# A minibinder against the DUF4505 protein of Leptospira perolatii

A tryptophan on a loop is the most distinctive residue of this site on the DUF4505 domain-containing protein from Leptospira perolatii. Nearby lie a helical stretch bearing leucines and a valine, a tyrosine-glycine turn, and several charged side chains. The binder is a helical minibinder of 75 residues. All structures and outcomes here come from computational predictions assessed at the interface, and none has been measured.

Target sequence: METHLREYFYKIDRQGRIFHDGTRLIDPSFLDFFLKRLVKNHTGLHPEFHYVSPCGKEMNFVQAETYPIIFFKMENARLFYSPGLHVEFQPESMRLDKYGNLIHPGPRELWGGFHLVLLSDFTKNLEEGTPCWKFTWEKKEYFLPKDR

Starting binder sequence: MEIEILIEALLELLYSEYGLYDPNNPEEKEKMRQLVKKFIEKRGSSAKEFAESPNAYVLLFLKRFGGDEVFEDIQ

A model of the two together, with the target as the first chain:
Amino acid sequence: METHLREYFYKIDRQGRIFHDGTRLIDPSFLDFFLKRLVKNHTGLHPEFHYVSPCGKEMNFVQAETYPIIFFKMENARLFYSPGLHVEFQPESMRLDKYGNLIHPGPRELWGGFHLVLLSDFTKNLEEGTPCWKFTWEKKEYFLPKDR
Amino acid sequence: MEIEILIEALLELLYSEYGLYDPNNPEEKEKMRQLVKKFIEKRGSSAKEFAESPNAYVLLFLKRFGGDEVFEDIQ
């Protein structure tokens, strides 16, 4: 324990807003920087914070209410989770988690949820079903497995 | 009594997780409650089913009402 590591603690809410001490972070460059480095917390410190965003000599510990990645828009088959960051939309990779949230793969083996507006658009193509719900996209049907 | 419990539970979830209405605006809250009531009454759901997969109910609610009735106040 000879390294002086400054530790900061952040929360990401259900809509993808990021907070430090109750103050929302809004600067696009900082959001991109922060989310570009977000990974699972494998530091061995602060196990209640499941994610971290390393920043030089500083370590940012992150707690997410649902998922650390929240997609808020789709453009040209790309799901954006930050002003300048996206992943490719993979409808075949979507699933429902155990609580019924619709989720999609994010970066760096993270999972992402959907901001309410984008989620509502997707529900137009979503059908409840047994054993699996169905998502229709560009005239193809995708069956949504439930997450364990 | 069970129907009222489900209505209030889903109404709370729509606010607390999704911010779909202002709980301090009685007119907005009552409008949303009536939409939730219509949804629950048509679906015939139980408290047990809701507790097992609460966000699935949000998806189905948005599918039915996620047009003009809901999105005036989102964000």

At the start, the binder's helix 4 lies across the site. Its Ala56, Leu59 and Leu60 touch the target's Trp133, while Leu62 and Lys63 meet the helical stretch that includes the target's Leu116 and Thr123. The binder's Ser53 and Asn55 hydrogen-bond to the turn at Tyr99 and Gly100. On the flanks, the binder's Glu17 pairs with the target's Arg14, and its Arg43 with Glu128. Each variant is made from the best design so far, the incumbent, and compared with it.

## The target's helical stretch and Trp133

Following K63E, the binder is predicted to bind far more weakly. The binder's Lys63 packs against the target's Thr123, hydrogen-bonds to the backbone of Thr123 and Leu126, and forms a salt bridge with Glu127. With glutamate there, no reliable complex emerges. A carboxylate cannot donate hydrogen bonds to backbone carbonyls and would face a like charge at Glu127, which probably explains the loss. Lys63 stays.

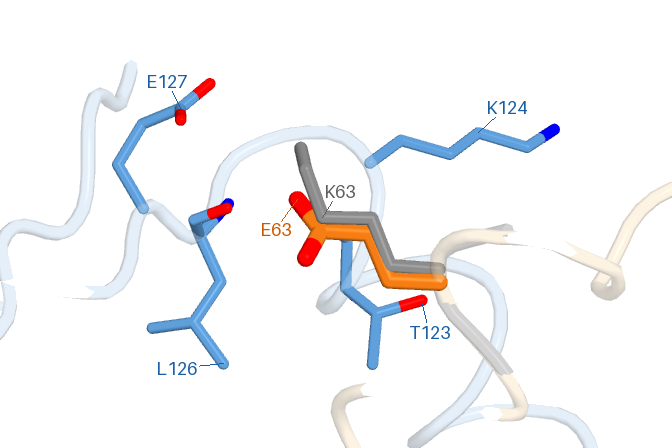
K63E laid onto the earlier design's pose near the target's Thr123, Leu126 and Glu127, with the old side chain gray, the new one orange and target residues blue. Only one of the repeated predictions is pictured each time, with dashes for its possible hydrogen bonds; the discussion ignores those that don't recur across predictions.

Binding is next evaluated for F71Y, which neither helps nor hurts in the prediction. The binder's Phe71, on helix 5, rests on the target's Leu116, Val117 and Ser120. Tyrosine keeps only Ser120, and the binder's Tyr18 also loses touch with Leu116. These particular contacts seem to count for little, and the incumbent keeps its phenylalanine.

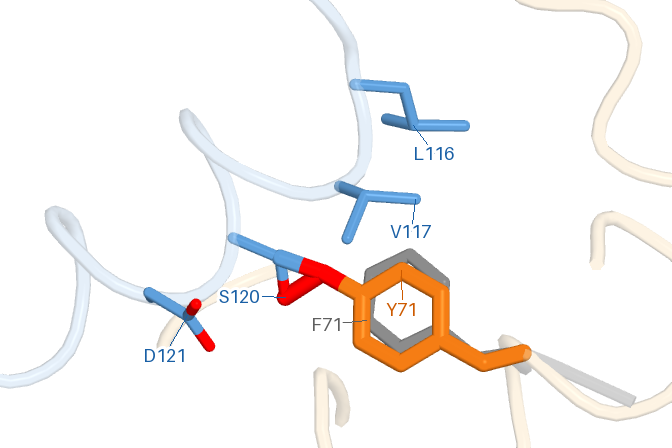
F71Y beside the target's Leu116, Val117 and Ser120.

The binder with L59Y is predicted to fall far short of the incumbent. Leu59 sits in the middle of helix 4, nestled among the target's Leu119, Thr123, Leu126 and Trp133. The tyrosine variant cannot be placed on the target with confidence. I suspect that a hollow suited to leucine has no room for a long, rigid ring with a hydroxyl at its tip. The change is dropped.

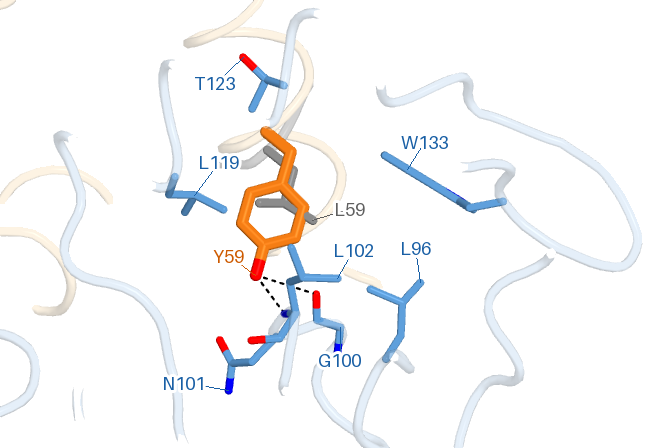
L59Y among the target's Leu119, Thr123 and Trp133.

## Arg14 and the turn at Tyr99

The computed verdict on E17T/P54N is much weaker binding. The binder's Glu17, on helix 1, packs and forms a salt bridge with the target's Arg14, while Pro54, at the start of helix 4, only grazes Tyr99. The variant has no dependable binding pose. Threonine removes a charge and asparagine removes a backbone constraint, but the pair does not tell us which matters, and neither is kept.

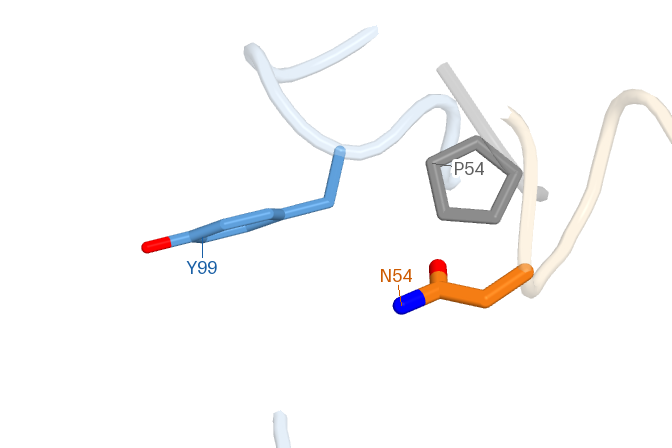
P54N next to the target's Tyr99.

For S53R/K63E, the takeaway is that predicted binding deteriorates sharply. The binder's Ser53, in the loop before helix 4, hydrogen-bonds to the backbone of the target's Tyr99 and Gly100, and Lys63 holds the backbone at Thr123 and Leu126. Again no convincing complex forms. K63E does that much alone, so we learn little about arginine at 53, and the starting design remains the incumbent.

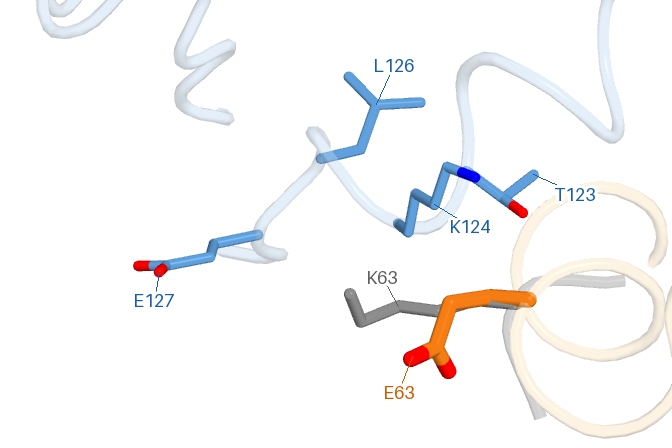
K63E, from the S53R/K63E variant, near the target's Thr123, Leu126 and Glu127.

Following S46T/S53A, the binder is predicted to bind more strongly. Position 46, in a binder loop, makes no lasting target contact as either serine or threonine. Ala53 gives up the serine's hydrogen bonds and merely brushes the target's Lys98, Tyr99 and Gly100, and the binder's Tyr18 comes away from Leu116.

The contacts do not explain the gain, and it cannot be assigned to either change. It does suggest that the hydrogen bonds from Ser53 are dispensable. This variant becomes the incumbent.

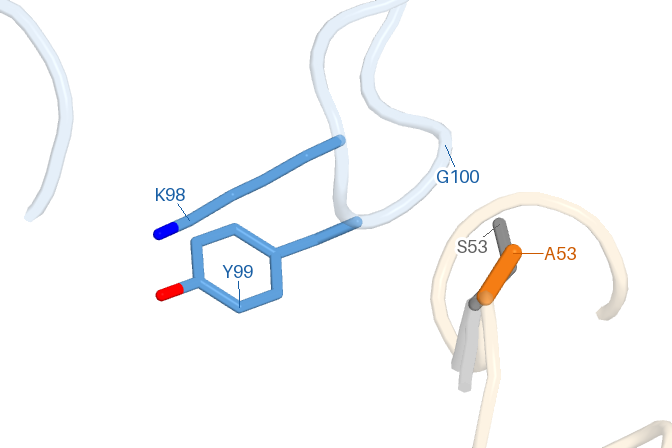
S53A beside the target's Lys98, Tyr99 and Gly100.

## Helix 4, from the turn to Trp133

Evaluation of N55T/L60Y shows that it badly hurts predicted binding. The binder's Asn55 lies against the target's Tyr99, Gly100 and Asn101, with a backbone-to-backbone hydrogen bond to Tyr99 and another bond to Asn101. Leu60 packs against Glu128 and Trp133. The variant finds no trustworthy pose. The shorter, branched threonine may fit the turn poorly, or tyrosine may crowd the tryptophan. Both changes are discarded.

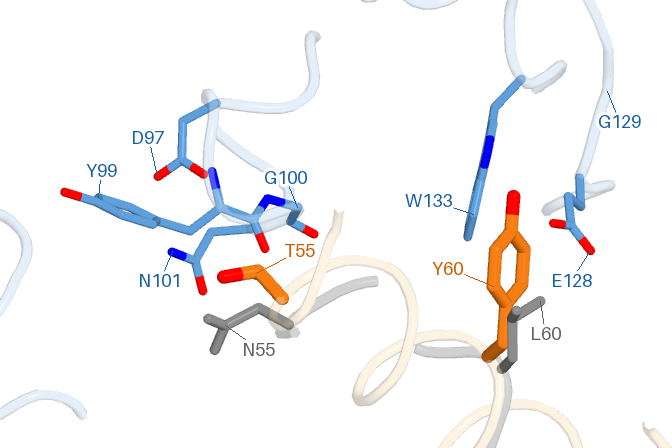
N55T/L60Y laid onto the earlier design's pose, with the target's Tyr99, Gly100, Asn101, Glu128 and Trp133.

The binder with L60F/K63E is expected to underperform the incumbent by a wide margin. The changes replace Leu60, against the target's Glu128 and Trp133, and Lys63, bonded to Thr123 and Leu126, and the resulting complex is too uncertain to interpret. Since K63E is damaging by itself, this says little about whether position 60 could take a ring. The incumbent stands.

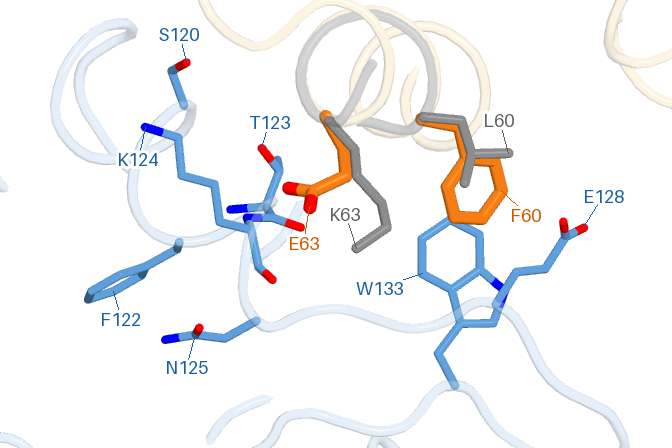
L60F/K63E laid onto the earlier design's pose near the target's Thr123, Lys124, Glu128 and Trp133.

For A53Y/L59S, the modelled verdict is far worse binding. The binder's Ala53 makes only glancing contact with the turn, whereas Leu59 packs against the target's Leu119, Thr123 and Trp133. No credible pose survives the pair. Serine would leave that largely nonpolar hollow underfilled, and together with L59Y this suggests a need for a medium-sized hydrophobic side chain. The bulky Tyr53 could also be responsible, and neither change is retained.

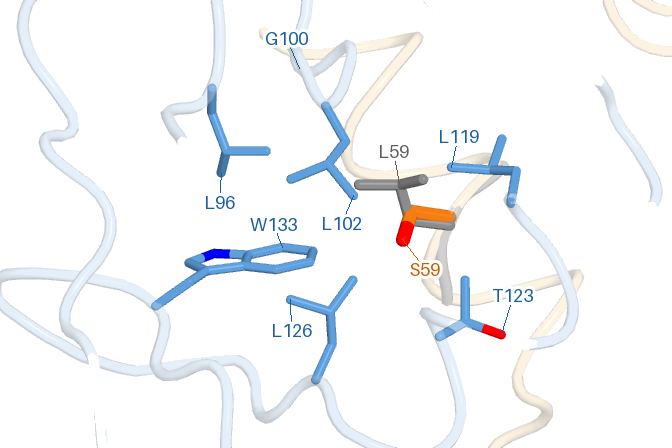
L59S laid onto the earlier design's pose among the target's Leu119, Thr123, Leu126 and Trp133.

## Helix 5, the Leu116 patch and neighboring contacts

The takeaway for Y15G/G67L is that predicted binding improves. Position 15, on the binder's helix 1, has no persistent target contact before or after. Gly67, on helix 5, has none either, but leucine there reaches the target's Leu116, Val117 and Ser120. Covering that mostly hydrophobic patch is a plausible source of the gain, although it is not separated from Y15G.

The polar contacts also rearrange. The binder's Tyr18 and Asn55 both trade hydrogen bonds with the target's Asn101 for bonds with Arg14, and Asn55 swaps its packing on Tyr99 for a further bond to that residue's backbone. Both changes pass into the new incumbent.

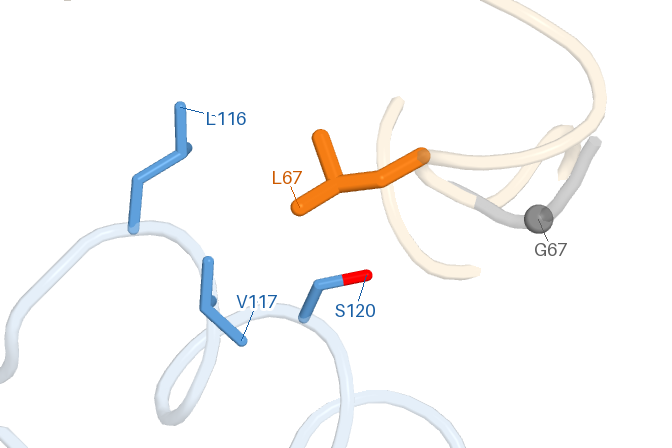
G67L against the target's Leu116, Val117 and Ser120.

Following A53N/L67G, the binder is predicted to bind much more weakly. Asn53 gains a hydrogen bond to the backbone of the target's Gly100, but going back to glycine removes the packing of Leu67 on Leu116, Val117 and Ser120. The binder's Gly66 now bonds to Ser120 through its backbone, and Phe71 settles on Leu116 and Val117, apparently without compensating. This fits a useful role for Leu67, though Asn53 may carry its own cost. The incumbent keeps Ala53 and Leu67.

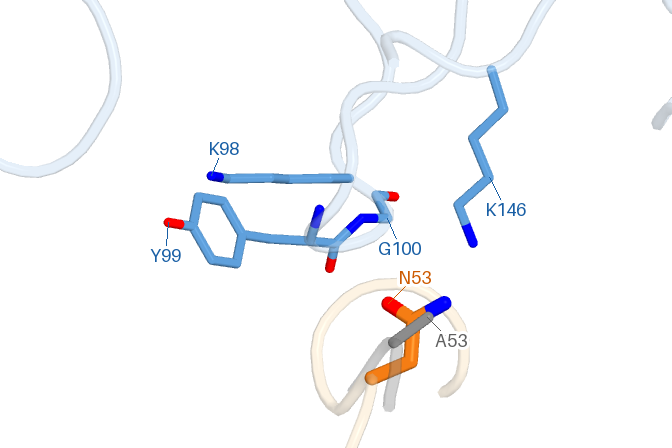
A53N beside the target's Lys98, Tyr99 and Gly100.

When S45V/A56K is evaluated, it leaves predicted binding about where it was. The binder's loop position 45 has no regular contact with the target in either form. On helix 4, Lys56 packs against the target's Trp133 as alanine did, probably using its aliphatic stem. Elsewhere, the binder's Ala53 packs on Tyr99, and Lys63 gains a hydrogen bond to the backbone of Thr123 while losing its packing on Leu126. Position 56 seems to have room to spare, but the pair is not adopted.

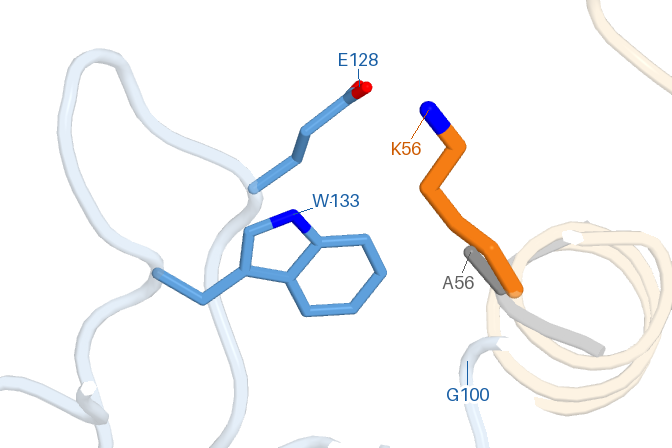
A56K near the target's Gly100, Glu128 and Trp133.

The binder with L62Q trails the incumbent badly in the prediction. Leu62, on helix 4, packs against the target's Leu116, Leu119 and Ser120. Glutamine keeps those neighbors and adds Thr123. Farther off, the binder's Glu17 gains a backbone hydrogen bond to Arg14 and Tyr18 a bond to Asn101, while Asn55 loses its bond to Arg14. The likely trouble is a polar amide pressed against leucines, where it sheds water and gets little in return. Leu62 stays.

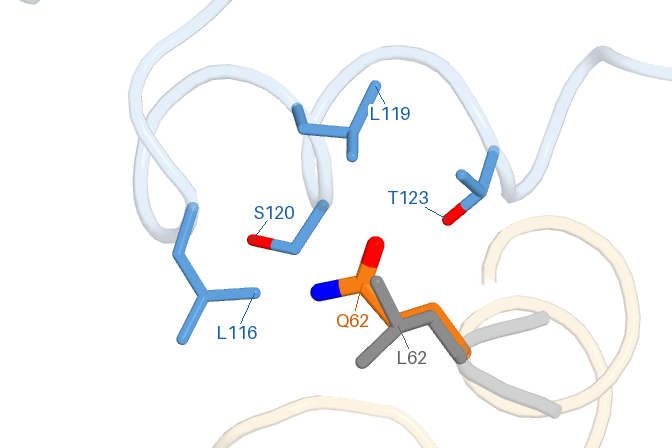
L62Q against the target's Leu116, Leu119, Ser120 and Thr123.

The predicted verdict on L62Y is a steep drop in binding. Tyrosine also retains the target's Leu116, Leu119 and Ser120 and reaches Thr123, and the binder's Leu67 gains a backbone hydrogen bond to Ser120. Both replacements at 62 are longer than leucine and end in a polar group, so I infer that this spot favors a compact, nonpolar side chain. Touching more of the target need not mean fitting it better, and the incumbent is unchanged.

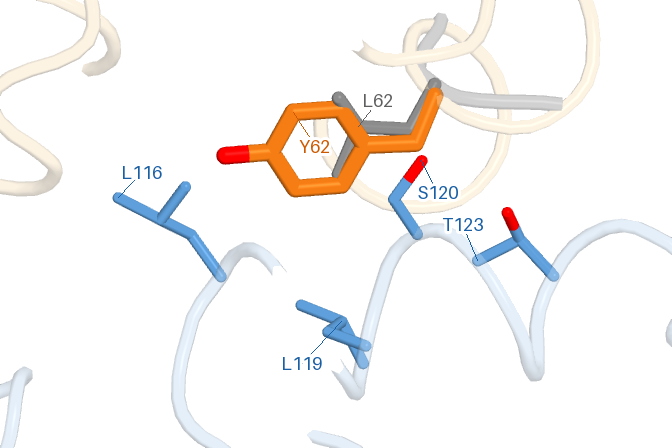
L62Y against the target's Leu116, Leu119, Ser120 and Thr123.

## The charged flanks and helix 2

With E17S, the takeaway is improved predicted binding. The binder's Glu17 forms a salt bridge with the target's Arg14, whereas serine hydrogen-bonds to both Arg14 and Glu65. The binder's Lys63 also gains a bond to the backbone of Thr123.

A hydroxyl can both donate and accept hydrogen bonds, which probably suits a spot between opposite charges better than a carboxylate that Glu65 would repel. This also suggests that the lost salt bridge alone does not account for the E17T/P54N result. Ser17 joins the incumbent.

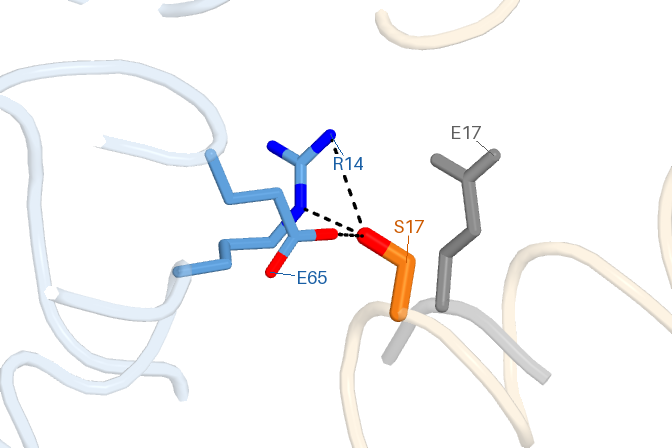
E17S with the target's Arg14 and Glu65.

Binding is evaluated for E8D/R43K, and the prediction barely moves. Position 8, on the binder's helix 1, makes no sustained target contact with either acid. On helix 2, Lys43 preserves the salt bridge that arginine makes with the target's Glu128, so either positive side chain appears to serve. The incumbent keeps Glu8 and Arg43.

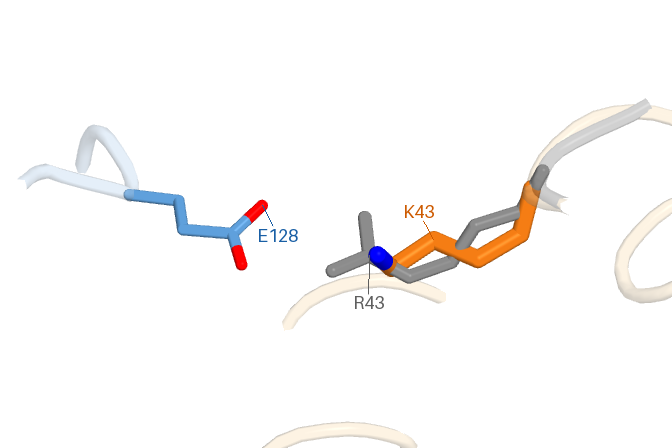
R43K beside the target's Glu128.

The binder with K37R/F39V is predicted to underperform the incumbent. Neither helix 2 position holds a contact with the target, before or after, yet the interface shifts. The binder's Ser17 loses its hydrogen bonds to Arg14 and Glu65, and Asn55 loses one to the backbone of Tyr99. New packing appears between the binder's Tyr18, Ala53 and Lys63 and the target's Leu116, Tyr99 and Glu127, respectively. Shrinking Phe39 may disturb how the binder's helices sit together, but K37R cannot be excluded. Neither is kept.

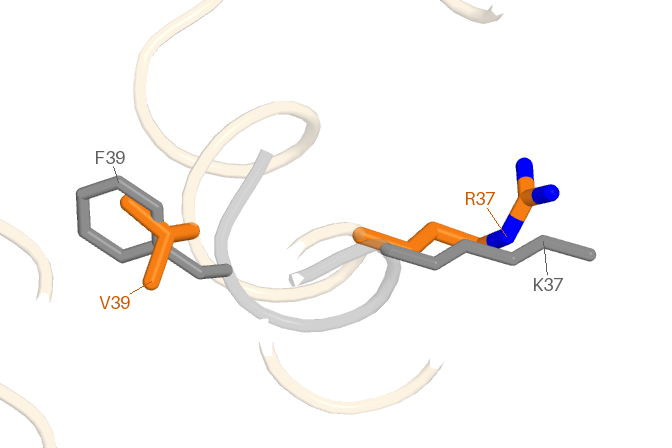
K37R/F39V, with no target residue close enough to be drawn.

## What the site asks of a binder

The best design is the incumbent established by E17S, carrying Y15G/E17S/S46T/S53A/G67L. It is predicted to bind far better than the starting design, with a confidently modelled interface.

Final binder sequence: MEIEILIEALLELLGSSYGLYDPNNPEEKEKMRQLVKKFIEKRGSTAKEFAEAPNAYVLLFLKRFGLDEVFEDIQ

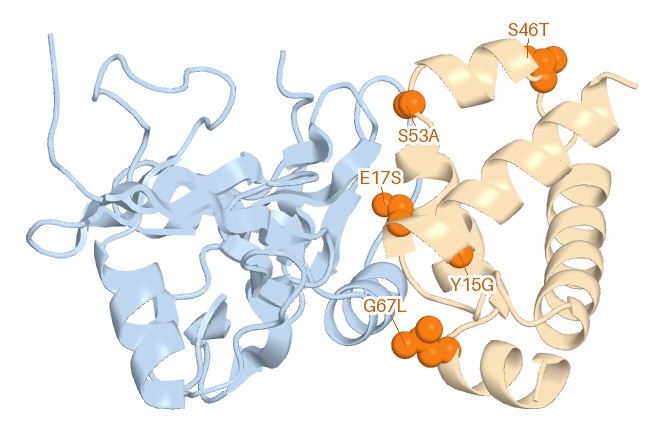
The whole final complex, with the target pale blue, the binder pale orange and the side chains that differ from the start as orange spheres.

The predictions favor a hydrophobic center made of leucines. The binder's Leu59 sits against the target's Leu119, Thr123 and Trp133, and Leu62 against Leu116 and Leu119. Leu60 and Ala56 flank the tryptophan, with lysine apparently tolerated at 56. Leu67 extends the packing to Val117, and Leu20 also touches Leu116. The evidence is firmest at 59 and 62, since 60 and 67 change only alongside other positions.

Around that center, they favor polar groups matched to their neighbors: Lys63 to bond with the target's backbone at Thr123 and Leu126, a small hydroxyl at 17 between Arg14 and Glu65, and arginine or lysine at 43 facing Glu128. Asn55 holds the Tyr99 turn and joins Tyr18 in bonding to Arg14, while alanine suffices at 53.

They argue against glutamate at 63, tyrosine at 59, and longer, polar-tipped side chains at 62. They also counsel care with helix 2 residues that lie away from the target, since changes there can unsettle the modelled interface.